# A helical minibinder for the exodeoxyribonuclease 7 small subunit

The target was the exodeoxyribonuclease 7 small subunit from Cytophagales: MSPQNLTYRQAIEELETILRALETDAVDVDDLTARVQRSAELIRLCKQKLRSAETAIDQVFENLEEEDPEDA

The starting design was a minibinder of 74 residues: SPYERLIGERRTAIAGTKRLIKIAADYLVRAGTDTSPSTRKLRELLPEAQRLLSELEEEMRRVERKLAAVEAAS

Predicted starting complex, target first:
């Protein structure tokens, strides 16, 4: 399963599943390390998606200003 | 609203990252000076997860400020 094909929602859901498993299985270092690595990958993906969403929110704000007759 | 959903998703990611860091940090305290390759790898990954968390929190603050400005202008 390729991380570059995940949507933001899918990445969040997988992260939540991993974290729930870690809360019950946190005694095994090898399994914990693998889950930390996967979680870091998912966090980086979420960060990339958040930057794109921030741009979209900026455009919403700009659109509201454009609806005013004033050219401020 | 679509921007509220995106903010909720960011909050979920931040909360999950905090929990992961706490679980990993608690384990490393119990592991003490263990030098196994997996423990060493976990020690290296923890600061990276902390840095990513800090970046997520900063971005969340920026997004929340923009949303508040939009709501104040409406």
């Amino acid at each position: 399963m390729s991380p570059q094909n995940l949507t933001y929602r899918q990445a969040i859901e997988e992260l939540e599943t991993i974290l729930r498993a870690l809360e019950t299985d946190a005694v095994d270092v090898d399994d914990l390390t693998a889950r930390v690595q996967r979680s870091a990958e998912l966090i980086r993906l979420c960060k990339q998606k958040l930057r794109s969403a921030e741009t979209a929110i900026d455009q919403v704000f700009e659109n509201l200003e454009e609806e005013d007759p004033e050219d401020a | 609203s679509p921007y509220e959903r995106l903010i909720g998703e960011r909050r979920t990611a931040i909360a999950g990252t905090k929990r992961l860091i706490k679980i990993a940090a608690d384990y490393l305290v119990r592991a003490g000076t263990d030098t196994s390759p997996s423990t060493r790898k976990l020690r290296e990954l923890l600061p990276e997860a902390q840095r990513l968390l800090s970046e997520l929190e900063e971005e969340m603050r920026r997004v929340e400020r923009k949303l508040a400005a939009v709501e104040a202008a409406s």

The binder's two helices lay along a hydrophobic strip on the target's helices, running from Val29 and Leu32 past Leu19, Val36, Ile43 and Leu50 to Ile57 and Phe61. Charged target residues, including Glu23, Lys47, Arg51 and Glu54, lined its edges. The structures and binding effects described here, however plausible, were computed rather than measured. Each variant was made by substituting binder residues in the best design so far.

## The second helix and the middle of the site

I23V+L56K+A69L was predicted to impair binding. Binder Leu56 had rested against target Lys47 and Leu50, whereas Ile23 and Ala69 only grazed the target. The variant could not be placed reliably, so its contacts were unknown. A lysine beside target Lys47 might have traded hydrophobic packing for repulsion, but that substitution was not isolated.

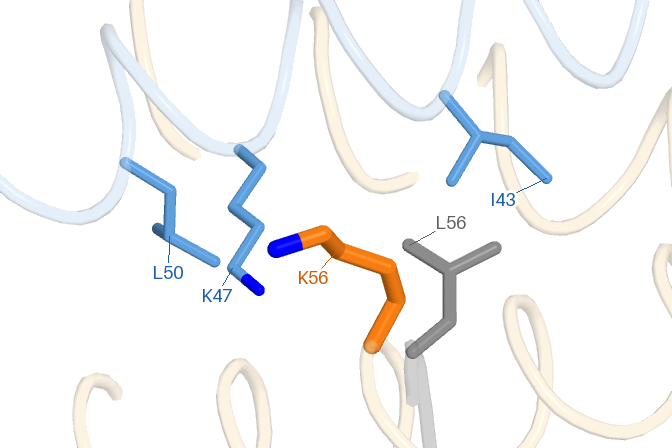
L56K is shown near target Ile43, Lys47 and Leu50, with the old side chain gray, the new one orange and target residues blue. These views use one predicted model apiece and draw its polar contacts as dashes; the discussion ignores those that don't recur across predictions.

With A13R+E59A+V63M, predicted affinity rose sharply, making this the best design so far. Binder Arg13 packed against target Ile12 and Glu16 and made a backbone hydrogen bond with the latter. Binder Met63 reached target Leu50, Ala53 and Ile57 while keeping valine's contact with Glu54, and E59A removed a salt bridge to target Arg51. Any of these changes could have contributed, and all were carried forward.

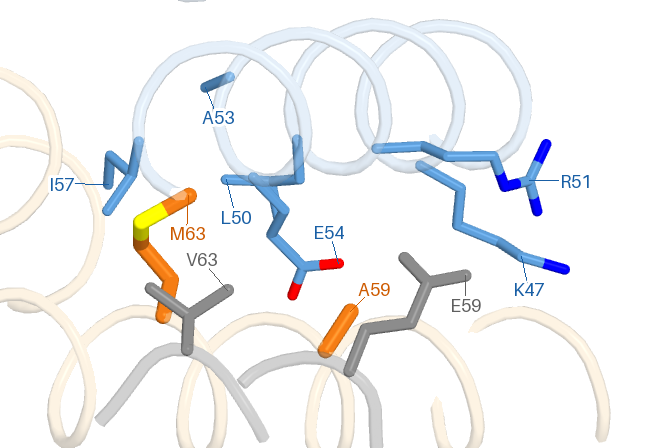
V63M and E59A are shown with target Leu50, Arg51, Ala53, Glu54 and Ile57.

L42I+L56R was expected to reduce affinity greatly, and no dependable complex emerged. Binder Leu42 had contacted target Leu32, Thr33 and Val36, while binder Leu56 had lain against target Ile43, Cys46 and Lys47. Arginine again put a positive charge on a largely nonpolar patch, although the reshaped side chain at position 42 may also have mattered.

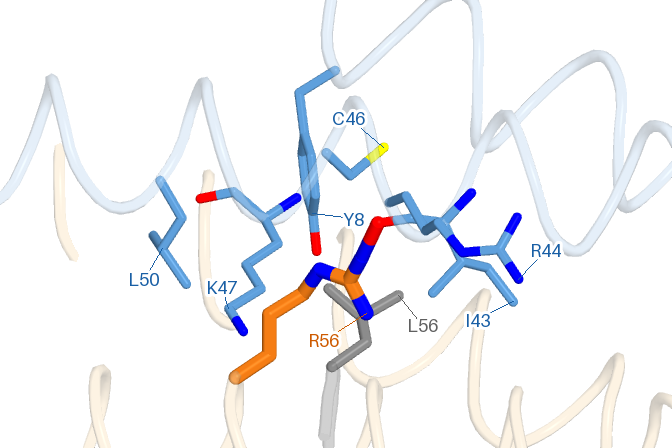
L56R is shown among target Ile43, Cys46, Lys47 and Leu50.

Predicted affinity fell with Y27W+L56T. Binder Trp27 kept tyrosine's contacts with target Val29 and Leu32. Binder Thr56 still met target Ile43 and Lys47 but no longer reached Cys46. Threonine is shorter, more polar and less suited to a helix than leucine, which might explain part of the loss.

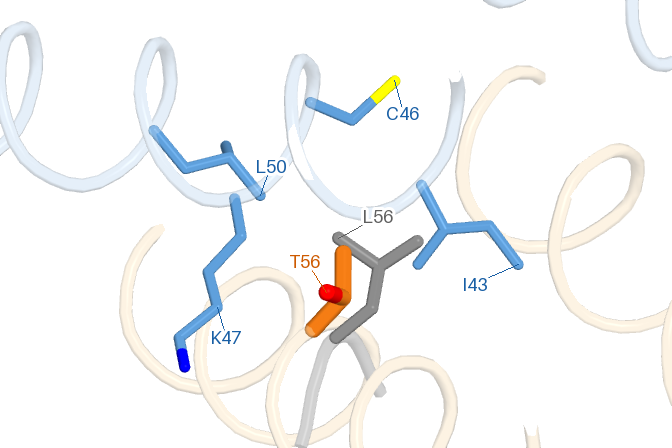
L56T is shown beside target Ile43, Cys46 and Lys47.

## The end of the site around target Val29

R5E+Y27W was predicted to impair binding. Binder position 5 had no lasting contact with the target before or after, while Trp27 added target Val27 to its neighbors Val29 and Leu32. Elsewhere, binder Lys41 gained a hydrogen bond to target Gln37 and binder Arg13 lost its packing against target Ile12. These mixed changes did not clearly explain the outcome.

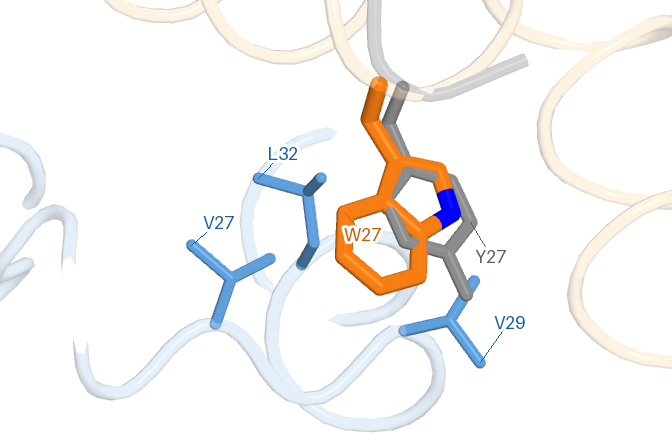
Y27W is shown with target Val27, Val29 and Leu32.

For L42I+E48R, predicted affinity fell steeply, and the binder's position became uncertain. Binder Glu48 had formed a salt bridge with target Arg44, so arginine could have turned attraction into repulsion. Isoleucine branches closer to the backbone than leucine and may have fitted poorly against target Leu32, Thr33 and Val36. Both variants containing L42I fared badly, but each also introduced an arginine.

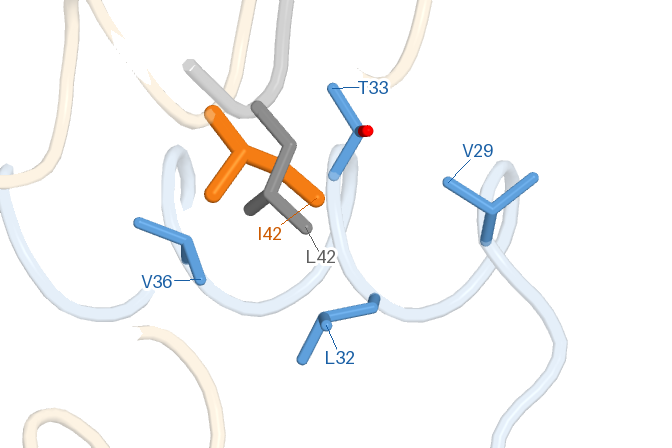
L42I is shown against target Leu32, Thr33 and Val36.

Y27R+A59L was expected to reduce affinity severely. No reliable arrangement of the two proteins was found. Binder Tyr27 had covered target Val29 and Leu32, whereas binder Ala59 only brushed target Leu50 and Glu54. Exchanging an aromatic ring for a charge on that hydrophobic patch was a plausible cause, though A59L could not be excluded.

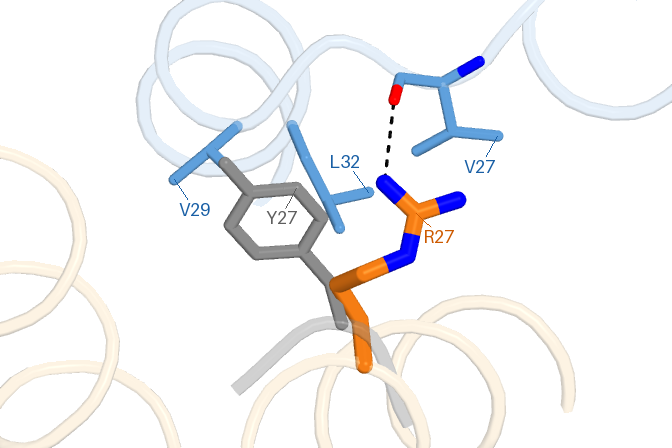
Y27R is shown near target Val27, Val29 and Leu32.

R5Q+I14A+T39I was predicted to impair binding strongly. Binder Ile39 packed against target Val29, which threonine had scarcely reached, and neither Gln5 nor Ala14 held the target steadily. Farther away, binder Arg13 exchanged packing with target Glu16 for Tyr8 and Ile43, and binder Leu53 lost target Ile43. Shortening Ile14 might have disturbed the binder's own core, but the contacts left the cause open.

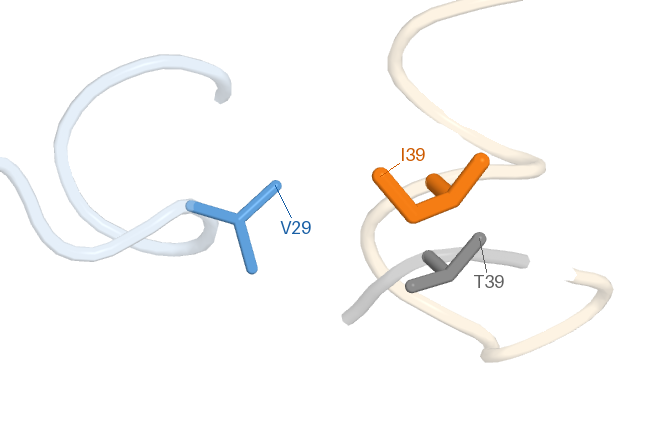
T39I is shown beside target Val29.

## The face around target Leu19 and Ile43

Predicted affinity dropped sharply with R19G+L53R. Binder Gly19 lost arginine's packing against target Leu19, and binder Arg53 hardly reached target Ile43, where leucine had packed. New contacts along the first helix evidently did not compensate. Glycine tends to destabilize helices and arginine suits hydrophobic surroundings poorly, so either could have been responsible.

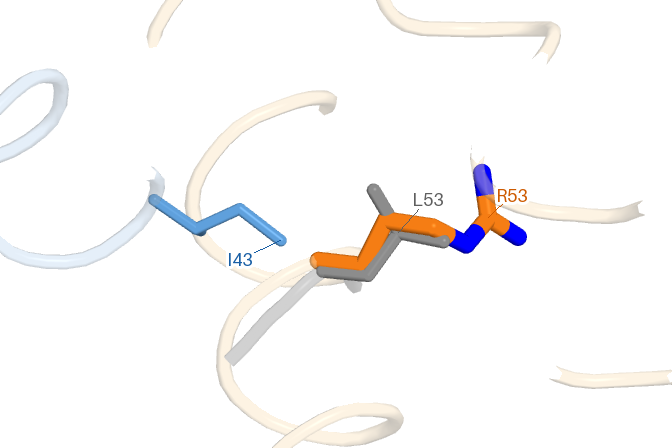
L53R is shown next to target Ile43.

L6F+R13V+L42R was expected to reduce affinity greatly and gave no trustworthy binding geometry. It altered contacts along the site: binder Leu6 with target Tyr8, binder Arg13 with target Ile12 and Glu16, and binder Leu42 with target Leu32, Thr33 and Val36. Burying a charge at position 42 seemed especially costly, although its share was unknown.

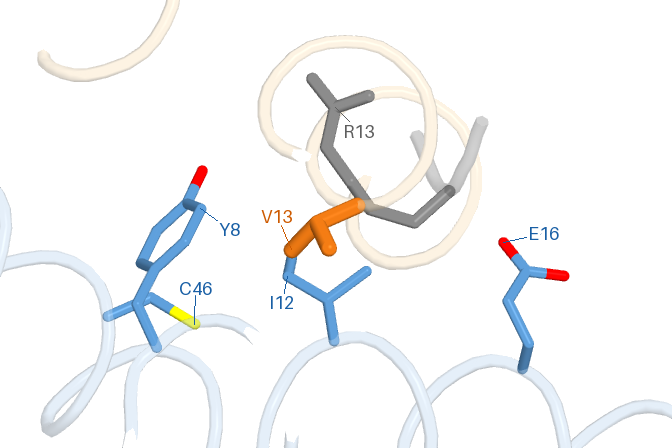
R13V is shown with target Tyr8, Ile12, Glu16 and Cys46, with the variant laid onto the earlier design's pose.

R10Y+G16L was predicted to improve binding and became the best design so far. Binder Leu16 packed against target Leu15, Glu16 and Leu19, where glycine had offered almost nothing, and binder Tyr10 settled against target Leu50. The binder also shifted, bringing its Pro2 against target Ile57 and Phe61 and letting its Tyr3 hydrogen-bond to target Asp58. Leucine may have both filled a gap and steadied the helix, but the substitutions were not tested separately.

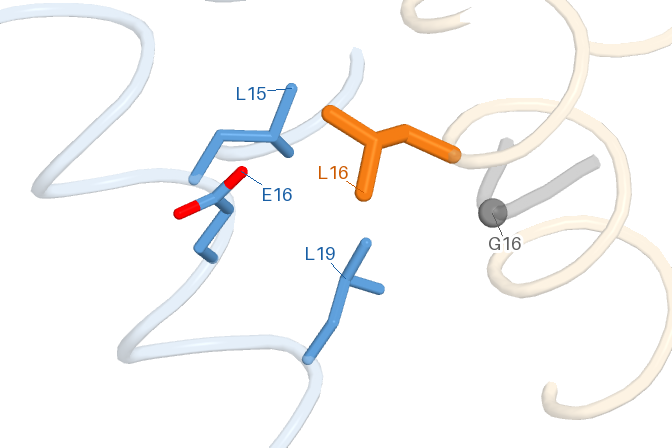
G16L is shown with target Leu15, Glu16 and Leu19, with the old binder laid onto the new pose.

## The patch around target Tyr8 and Leu50

With E9A+A59E, predicted affinity fell. Binder Glu9 had packed against and hydrogen-bonded to target Tyr8, whereas alanine kept only the contact with target Leu50. The restored binder Glu59 formed salt bridges with target Lys47 and Arg51. Exposed salt bridges often contribute little because water competes for the charges, so these may not have repaid the loss at Tyr8.

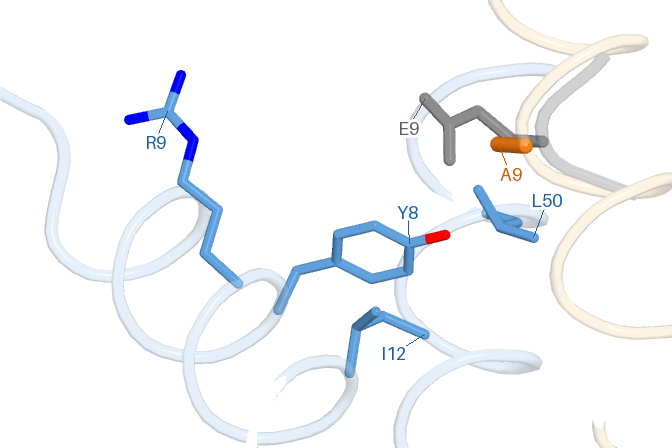
E9A is shown with target Tyr8, Arg9, Ile12 and Leu50.

E9A+T12I+A59E was also expected to reduce affinity. The added binder Ile12 only skimmed target Ile12, and binder Glu59 paired with target Lys47. Binder positions 9 and 13 both lost hydrogen bonds to target Tyr8. This again suggested that Tyr8 was worth engaging, although a penalty from Glu59 would fit both results too.

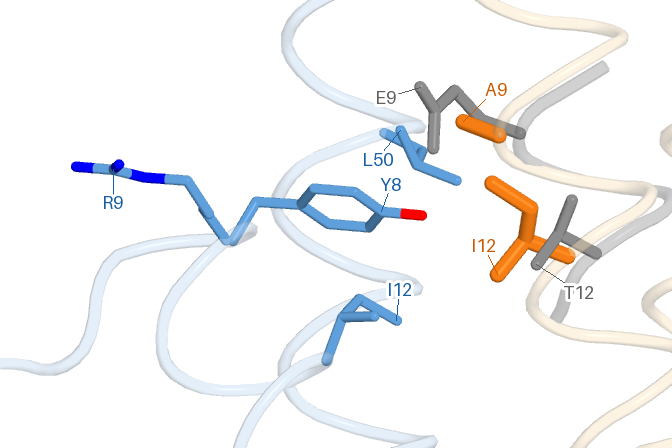
E9A and T12I are shown near target Tyr8, Arg9, Ile12 and Leu50.

Predicted affinity rose with R13A+M63V, which became the best design so far. Binder Ala13 gave up arginine's hydrogen bond to target Tyr8 and its packing with Ile12 and Cys46. Binder Val63 contacted target Glu54, the only packing partner methionine still had. Meanwhile, binder Glu9 gained a backbone hydrogen bond to target Tyr8, binder Leu16 reached target Ile12, and binder Leu6 traded target Ala53 for Leu50. Both substitutions restored starting residues, suggesting that the longer side chains were dispensable once the binder had shifted.

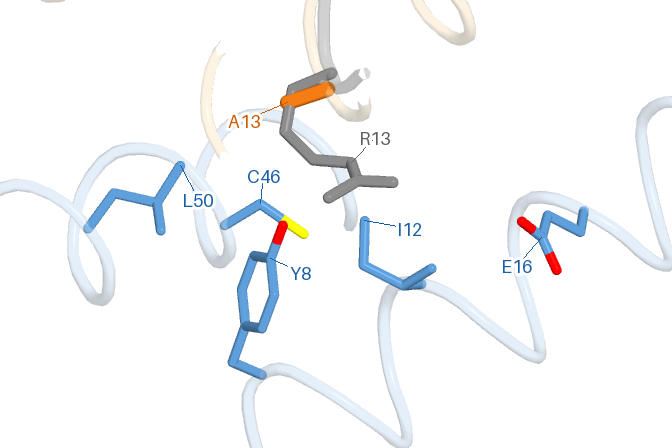
R13A is shown among target Tyr8, Ile12, Cys46 and Leu50.

## The surface between target Ile12 and Val36

A13L+L45M left predicted affinity about the same and was not kept. Binder Leu13 reached target Ile43 and Cys46, and binder Met45 added target Thr33 to Val36 and Gln37. However, binder Glu9 lost its backbone hydrogen bond to target Tyr8, and binder Leu52 lost target Lys47. Gains and losses may have cancelled.

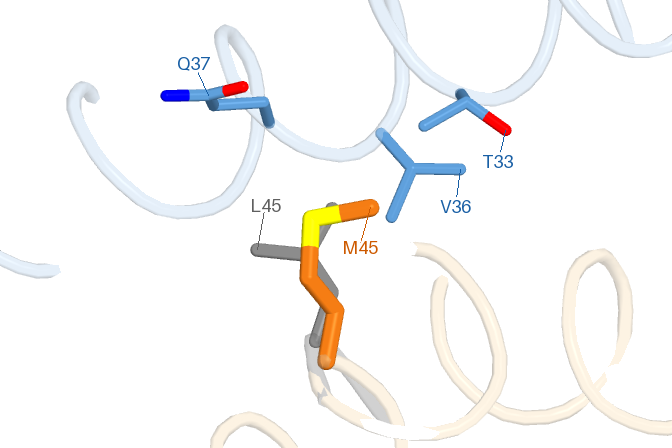
L45M is shown with target Thr33, Val36 and Gln37.

E9D+R19F+L20R was predicted to impair binding severely, with no credible bound position. Binder Leu20 had nestled among target Leu19, Val36 and Ser39, probably a poor place for a charge. Phenylalanine could not preserve the salt bridge from binder Arg19 to target Glu23, and E9D shortened a side chain that had engaged target Tyr8 and Arg9.

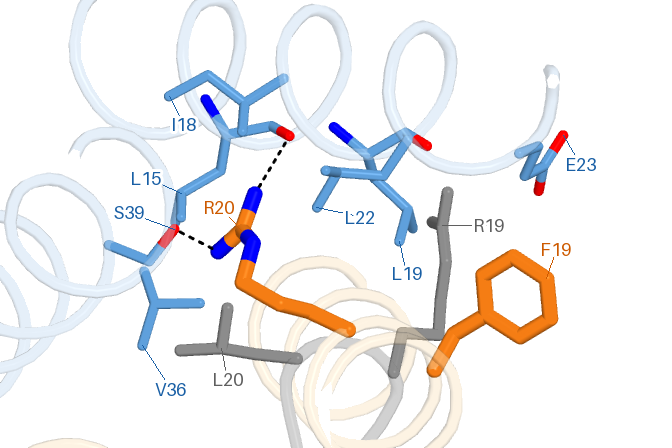
L20R and R19F are shown with target Leu19, Glu23, Val36 and Ser39.

E9D+L16F was expected to leave affinity essentially unchanged and was not adopted. Binder Phe16 met the same target residues as leucine: Ile12, Leu15, Glu16 and Leu19. Binder Asp9 retained its packing and the backbone hydrogen bond to target Tyr8, but lost the other hydrogen bond and the salt bridge to target Arg9. This tolerance suggested that R19F, L20R or both had driven the preceding variant's decline.

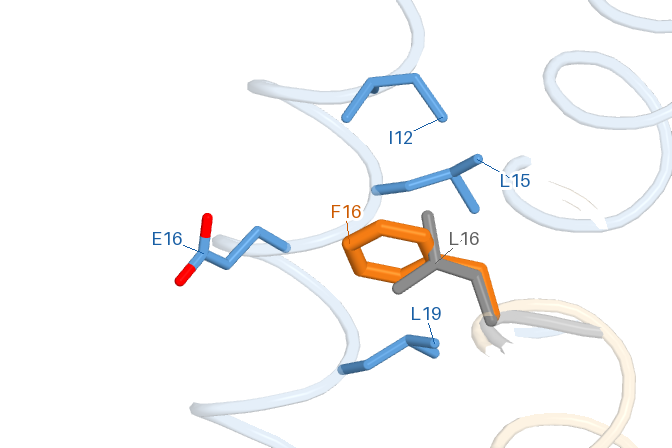
L16F is shown against target Ile12, Leu15, Glu16 and Leu19.

## The interface as a whole

The best design overall came from the R13A+M63V variant: SPYERLIGEYRTAIALTKRLIKIAADYLVRAGTDTSPSTRKLRELLPEAQRLLSELEEAMRRVERKLAAVEAAS

It differed from the start by R10Y+G16L+E59A. Its interface was modelled with confidence, and its predicted affinity was far higher than that of the starting design.

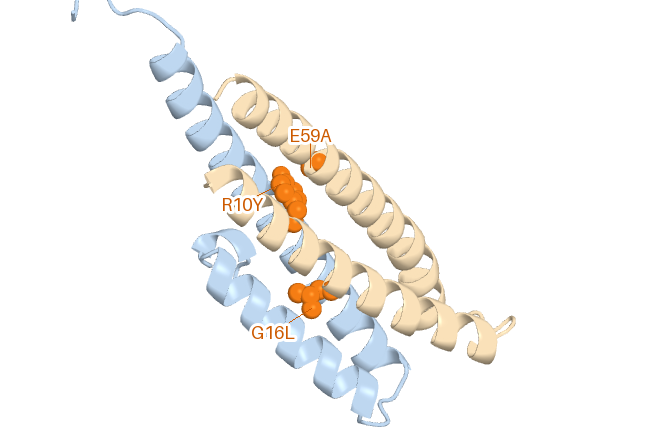
The whole final complex is shown with the target pale blue, the binder pale orange and the side chains that differ from the start as orange spheres.

The predictions favored nonpolar coverage of the target's hydrophobic strip. On the binder's first helix, that meant Tyr10 against target Leu50, leucine or phenylalanine at position 16 against target Leu15 and Leu19, Leu20 against target Val36, and Tyr27 over target Val29 and Leu32. On the second, it meant leucines at positions 42, 45, 52 and 56, spanning target Val36 to Lys47. Alanine sufficed at binder positions 13 and 59, as did valine at 63.

At the edges, the favored design kept an acidic residue at binder position 9 beside target Tyr8, and paired binder Arg19, Glu48 and Glu55 with target Glu23, Arg44 and Lys47, respectively. The predictions disfavored variants with positive charges at binder positions 20, 27, 42, 48, 53 or 56, and those carrying Gly19, Trp27, Ile42 or Thr56. Because substitutions always came in groups, each preference remained an inference, but the most consistent was to keep new positive charges away from the hydrophobic strip.